The starting design was a 126-residue nanobody, modelled with all three of its CDR loops against kynurenine formamidase from Desulfovibrionaceae.

Target sequence: MQTIDLSHTIRTGMPVFPGDETPNVRRTHFVKKHGFAQTALTLTTHAGTHVDAAAHLFLDAPTLDGLGPDNFTGWGAVLDLTALTTPLIDQPALASLADIDSLDFALLHTGWDRHWNTDRYYRDFPTLTQTAARFLAGLGLKGVGVDTPSPDPVDSHDLPAHRILFDHGLTIVENLTRLGDLPSESFIFCCLPLKIADGEASPCRAVGIAL

Starting nanobody: EVQLVESGGGLVQPGGSLRLSCAASGRLLFTIILAWFRQAPGQEREFVAGITRWSGEELYADSVRGRFTNSRDNSKNTLYLQMNSLRAEDTAVYYCAAIERLVRRGRITKEDVAYWGQGTLVTVSS

Backbone model:
Amino acid sequence: MQTIDLSHTIRTGMPVFPGDETPNVRRTHFVKKHGFAQTALTLTTHAGTHVDAAAHLFLDAPTLDGLGPDNFTGWGAVLDLTALTTPLIDQPALASLADIDSLDFALLHTGWDRHWNTDRYYRDFPTLTQTAARFLAGLGLKGVGVDTPSPDPVDSHDLPAHRILFDHGLTIVENLTRLGDLPSESFIFCCLPLKIADGEASPCRAVGIAL
Amino acid sequence: EVQLVESGGGLVQPGGSLRLSCAASGRLLFTIILAWFRQAPGQEREFVAGITRWSGEELYADSVRGRFTNSRDNSKNTLYLQMNSLRAEDTAVYYCAAIERLVRRGRITKEDVAYWGQGTLVTVSS
Repeated sequence: MQTIDLSHTIRTGMPVFPGDETPNVRRTHFVKKHGFAQTALTLTTHAGTHVDAAAHLFLDAPTLDGLGPDNFTGWGAVLDLTALTTPLIDQPALASLADIDSLDFALLHTGWDRHWNTDRYYRDFPTLTQTAARFLAGLGLKGVGVDTPSPDPVDSHDLPAHRILFDHGLTIVENLTRLGDLPSESFIFCCLPLKIADGEASPCRAVGIAL
Repeated sequence: EVQLVESGGGLVQPGGSLRLSCAASGRLLFTIILAWFRQAPGQEREFVAGITRWSGEELYADSVRGRFTNSRDNSKNTLYLQMNSLRAEDTAVYYCAAIERLVRRGRITKEDVAYWGQGTLVTVSS
């Protein structure tokens, strides 16, 4: 069993979605001075690698703490999209996912995570067309993961890909990394959130487990 | 638990119209689609129409395309099915259904349904 870490480090000053508050990671107690170490965190629920629930967009929808942990584990597959020449992920590029039985999480490997910690990360990243989002929503998945800031453009007002995916009961995992290190065959994907009261999103330690 | 109560069934002539209602109550938090199914005598329950709970996207079986329209009121707890241009083959018991997850690609079937209503009979006869 090999576990592959698909998560970015949360640190003070790391990149955030435009308009979001930046994380603060502050050591408050030190082993030499206090006999133990302790750190205070200030961050949004959308900091770093994180999982979104439908409550992100819909008032009468489940929050993460109301979803059982089986919603955040399952069979994963990675789809290599690194050869795309356009900023749009359309349904034909996703077609092979329909051939996978018992799939719970589709992870879309665009390679965009190479821009992490740069201005470029939040500009012109690949996003889903509405047709692509509807295709994914029809596959019986628990969720979709991306190595980009979002499945919708940064300047989107309506977030149509989010809305389509949530309408069909899916969660969305954003800011993944190292998707290229995952096996081409099935693996177990985990994106368990912190159990935050009424949380519409949460940082998670996203992992792939090769059996 | 979700409770679903259908009403509006009855006898109608071919080419006629009928409007069904479904009052949904209880624990709807996990419901993603409210739907109509129907069962003709001797047949399996089949999907007719549905609407996504949050964005209101409308879904239809091919057999009713262009003839049936589903909708809901602003309370989000009542589902309607407007049935126009009715045919004898539309005769069935119509069931309201609550779906909490979709288990397979692209097609909604009775296996996706978490909760059923009791049904309302629609008879189309001359």

Residues are numbered sequentially along each chain. Every structure and outcome here is a computed prediction, untested by experiment.

In CDR1, L29 and F30 lay against the target's loop around P62, and I32 against its H168 and G169. In CDR2, T52 and S55 hydrogen-bonded to the target's helical D167, while R53 bonded to its D60 backbone and E57 paired with its R134. The binder's W54 lay among target A54, F58, A61, P62, F166 and D167. CDR3 reached target A98, G138 and L139 through R105 and G106.

The first candidate swapped in F30P and W54V, and recognition of the target was predicted to deteriorate sharply. No reliable pose emerged. The binder's F30 had covered target P62 and L67, and its W54 had spanned target F58 to F166. Losing these large rings plausibly removed much of the packing, though the two effects could not be separated.

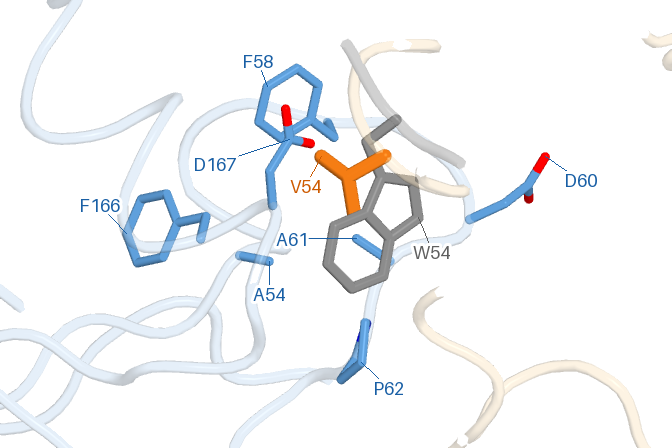
W54V near target F58, P62, F166 and D167, with the old side chain gray, the new one orange and target residues blue. Each close-up shows one of several predicted models, with close polar atoms joined by dashes; the text counts only contacts that most of the models share.

As a variant of the running best, L29P with T52R and V103N was a weaker predicted binder. It too could not be placed with confidence. L29 had rested on target A61 and P62, T52 had bonded to target D167, and V103 had only grazed target G140. Proline restricts a loop and arginine needs far more room than threonine, so either might have disturbed the fit.

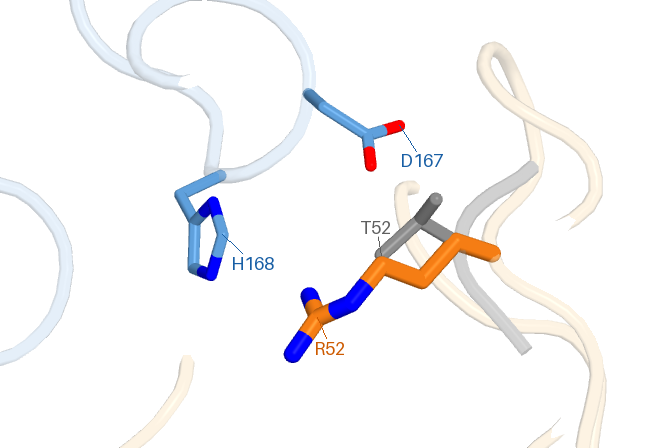
T52R beside target D167 and H168.

Once S55L and L102K were made, binding was expected to increase greatly. Leucine gave up serine's side-chain bond to target D167 but kept the backbone one, and settled against target F58, R163 and I164. At binder position 102, previously at the fringe, lysine lay along target G140 to K142 and bonded to target N71 and the G169 backbone. Burying a nonpolar patch and reaching new hydrogen-bond acceptors could both have helped. Both swaps entered the running best.

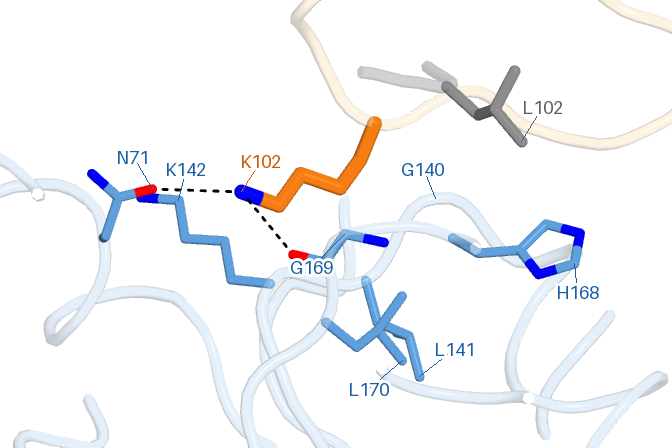
L102K among target N71, G140, L141, K142 and G169.

With R53L and L55Q, predicted recognition deteriorated. The binder's R53 had held target D60 through a salt bridge and a backbone hydrogen bond, neither of which a leucine side chain can supply. Q55 still touched target F58 and D167 but no longer packed against R163 and I164. Either loss could explain the decline.

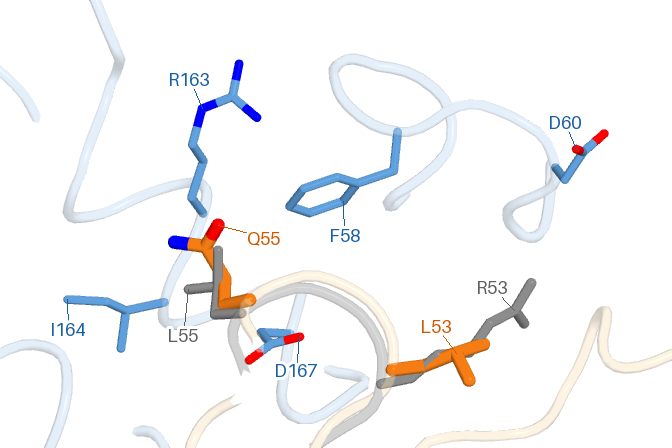
L55Q and R53L with target F58, D60, R163, I164 and D167.

The candidate carrying W54R and L55R was a far weaker binder in the model, and no dependable pose was found. The original pair had covered the largely nonpolar surface around target F58, I164 and F166. Arginines there would probably have had to bury charge, close to the target's own R163.

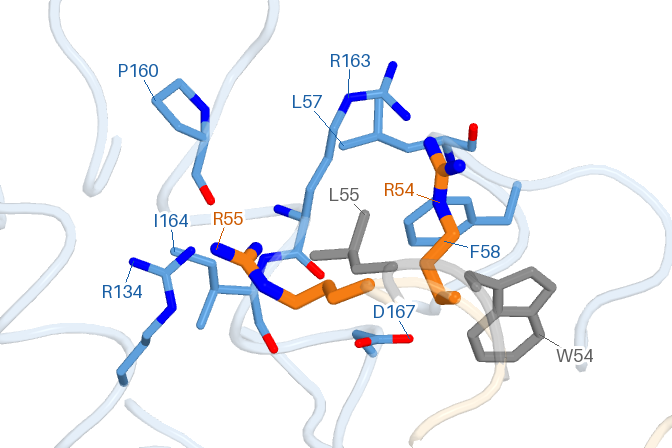
W54R and L55R laid onto the earlier design's pose, near target F58, R163, I164 and D167.

With F30P, I32V and K102R together, binding was expected to stay about level, and the running best stood. R102 reproduced lysine's contacts, P30 touched target D60 instead of P62 and L67, and V32 made no lasting contact. The binder's R101 gained a bond to the target's F166 backbone, perhaps compensating. That F30P was tolerated here suggested W54V had been the larger problem earlier, although the backgrounds differed.

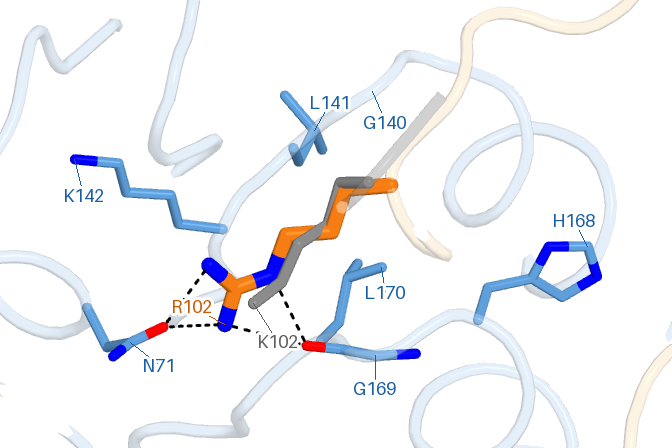
K102R among target N71, G140, L141, K142 and G169.

Under R105K alone, predicted recognition continued essentially unaltered. Arginine had met target G138, whereas lysine bonded to the target's A98 backbone, formed a salt bridge with its D101 and lay against L139. Meanwhile the binder's K102 lost its bond to target N71. Gains and losses apparently cancelled, and the swap was set aside.

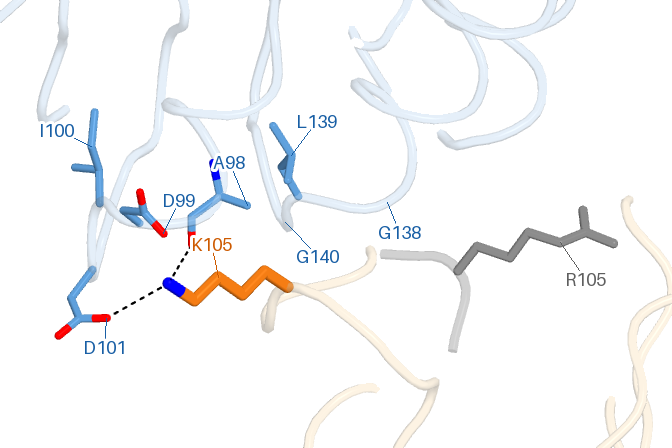
R105K near target A98, D101, G138 and L139, with the old binder laid onto the new pose.

As a single swap, L55H gave a much weaker predicted binder, with no trustworthy pose. Leucine had fitted among target F58, R163, I164 and D167. Histidine's flat, polar ring presumably suited that space poorly, in shape or in chemistry.

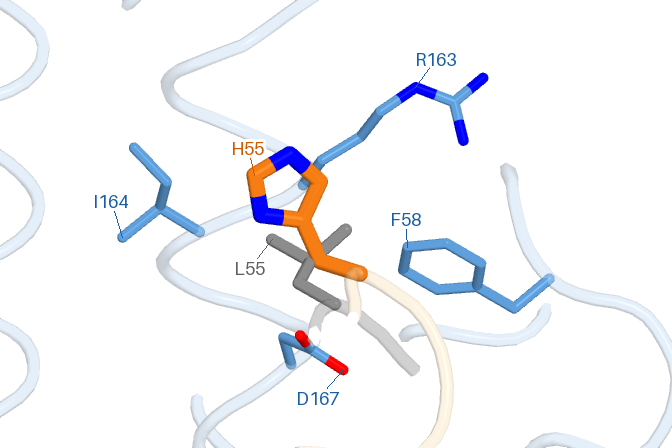
L55H beside target F58, R163, I164 and D167.

Once L29T was introduced, binding was expected to increase. Leucine had simply rested on target D60, A61 and P62. Threonine kept the contact with A61 and P62 and added a hydrogen bond to D60, so a small side chain bearing both a methyl and a hydroxyl seemed to suit this partly acidic loop. This candidate became the running best.

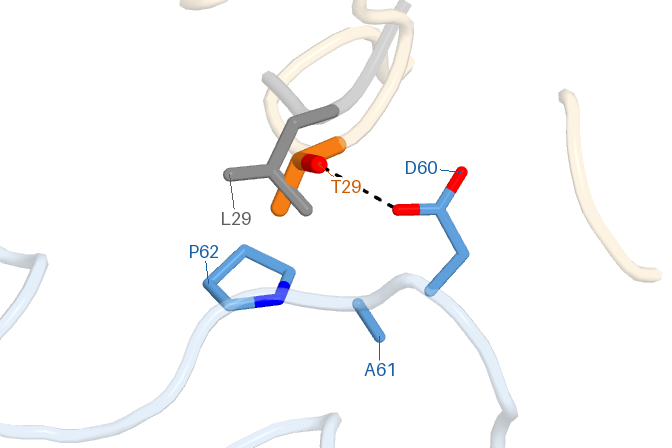
L29T against target D60, A61 and P62.

When R53S, W54Y and R104Y were combined, predicted recognition deteriorated badly. Y54 preserved tryptophan's contacts, but S53 abandoned target D60, and Y104 lost arginine's bonds to the target's A98 and L139 backbones. The binder's T29 also let go of target D60. The contacts pointed more to the missing arginines than to the changed ring, without isolating any swap.

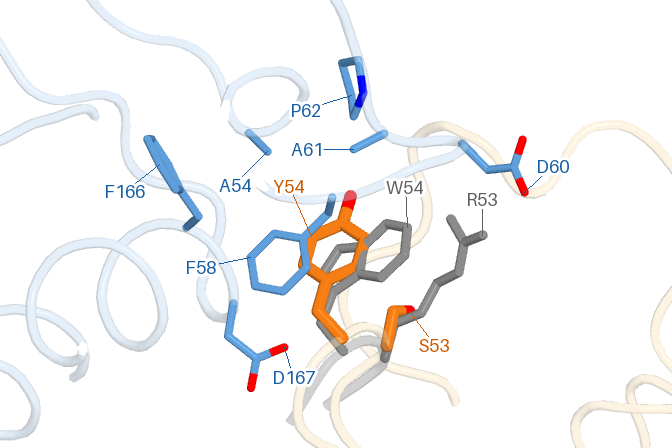
W54Y and R53S with target F58, D60, A61, F166 and D167.

As a variant of the running best, I32T with V103K and R105K was predicted to be a stronger binder. T32 shifted from target H168 and G169 to D167 and H168. K103 lost valine's backbone bond to target G140, while K105 again engaged target A98, D101 and L139. The binder's R101 gained bonds to the target's G140 and L141 backbones as K102 shed contacts. Since R105K alone had been neutral earlier, the benefit may have come from the other swaps or from this joint rearrangement. All three were carried forward.

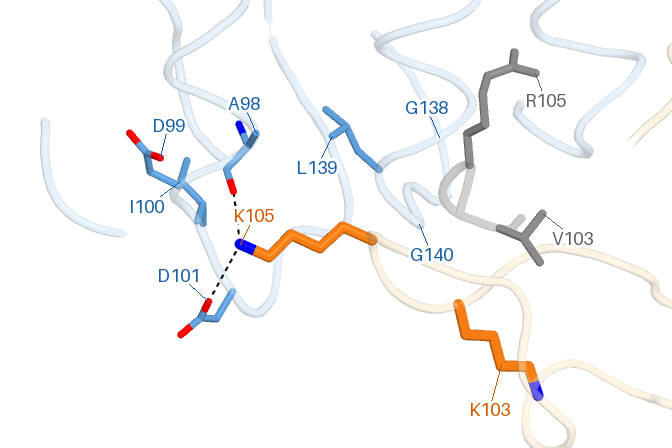
R105K and V103K near target A98, D101, L139 and G140, with the old binder laid onto the new pose.

With F30L, T32D and K102L, binding was expected to decrease steeply. L30 only brushed the target's G66 and L67, which phenylalanine had covered along with P62, and neighbouring T29 lost its hold. L102 gave up lysine's bond to the target's G138 backbone. D32 bonded to the target's G169 backbone but brought negative charge toward its D167, another possible cost.

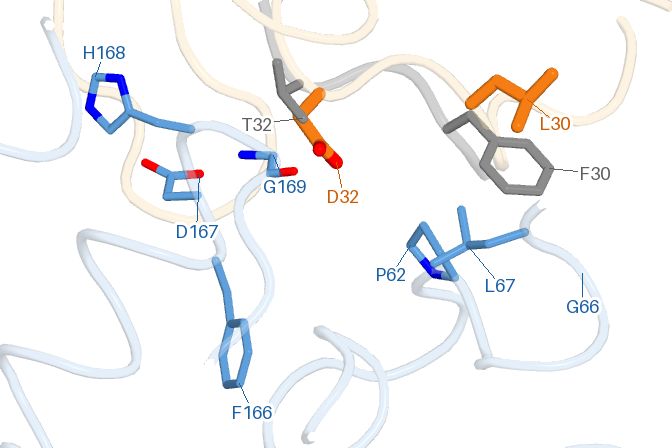
T32D and F30L with target P62, G66, L67, D167 and G169.

With L55A alone, recognition was predicted to worsen markedly. Alanine kept the backbone bond to target D167 but lost leucine's packing against F58, R163, I164 and D167, and the binder's R53 lost its bond to the target's D60 backbone. This isolated the value of the leucine side chain, which most likely lay in filling that space.

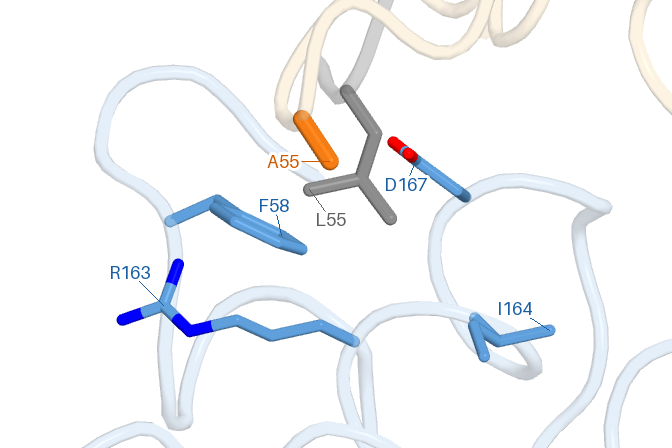
L55A beside target F58, R163, I164 and D167.

The candidate with T32S and L55I was about as effective a predicted binder as the running best, and was not adopted. S32 retained target H168 but not D167. I55 lost target F58 yet kept R163, I164 and D167, suggesting that another branched nonpolar side chain of the same size could serve.

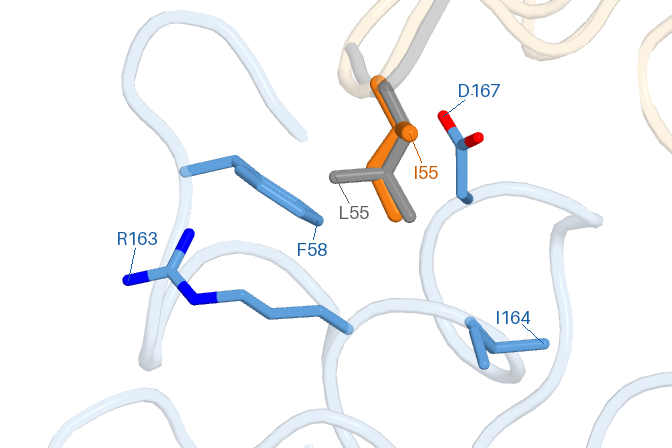
L55I beside target F58, R163, I164 and D167.

Once T32K and W54M were made, binding was expected to fall well below the running best. K32 left target D167 and H168 for P62 and G169. M54 kept target F58, A61 and D167 but lost A54, P62 and F166. A flexible chain probably could not replace the broad ring, though the lysine may have shared the blame.

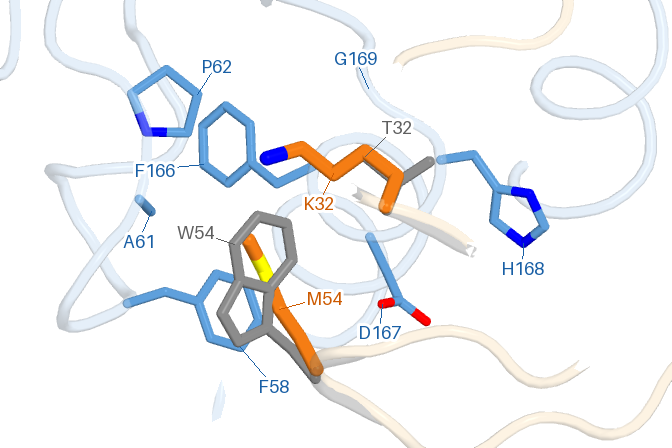
W54M and T32K with target F58, P62, F166, D167 and H168.

The best design overall carried L29T, I32T, S55L, L102K, V103K and R105K. It was predicted to bind far better than the start, with a confidently modelled interface.

Final nanobody: EVQLVESGGGLVQPGGSLRLSCAASGRLTFTTILAWFRQAPGQEREFVAGITRWLGEELYADSVRGRFTNSRDNSKNTLYLQMNSLRAEDTAVYYCAAIERKKRKGRITKEDVAYWGQGTLVTVSS

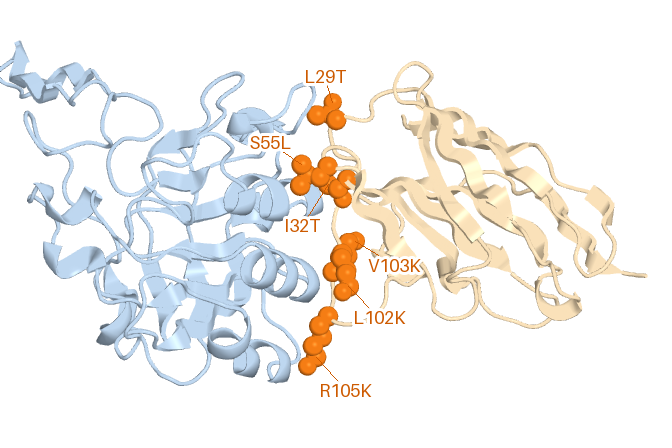
The whole final complex, with the target pale blue, the binder pale orange and side chains that differ from the start as orange spheres.

For this target, the predictions favor a nonpolar core in CDR2. Binder position 55 wanted leucine, or perhaps isoleucine, against target R163 and I164. Tryptophan at binder position 54 spanned target F58 to F166, and every candidate replacing it fared much worse, though always alongside other swaps. Both positions also made backbone bonds to target D167.

Around that core, the models favored threonine at binder position 29 and arginine at 53 to hold target D60, with T52 bonding to target D167. The binder's F30 covered target P62 and L67 but was not indispensable, and small uncharged residues suited binder position 32. In CDR3, long basic side chains at 101, 102 and 105 reached the target's backbone around A98 and G138 to L141, and its acidic D101.

The predictions argue most clearly against alanine or histidine at binder position 55. Less directly, they warn against charge at 32, 54 or 55, and against removing the basic side chains at 53, 102 and 104.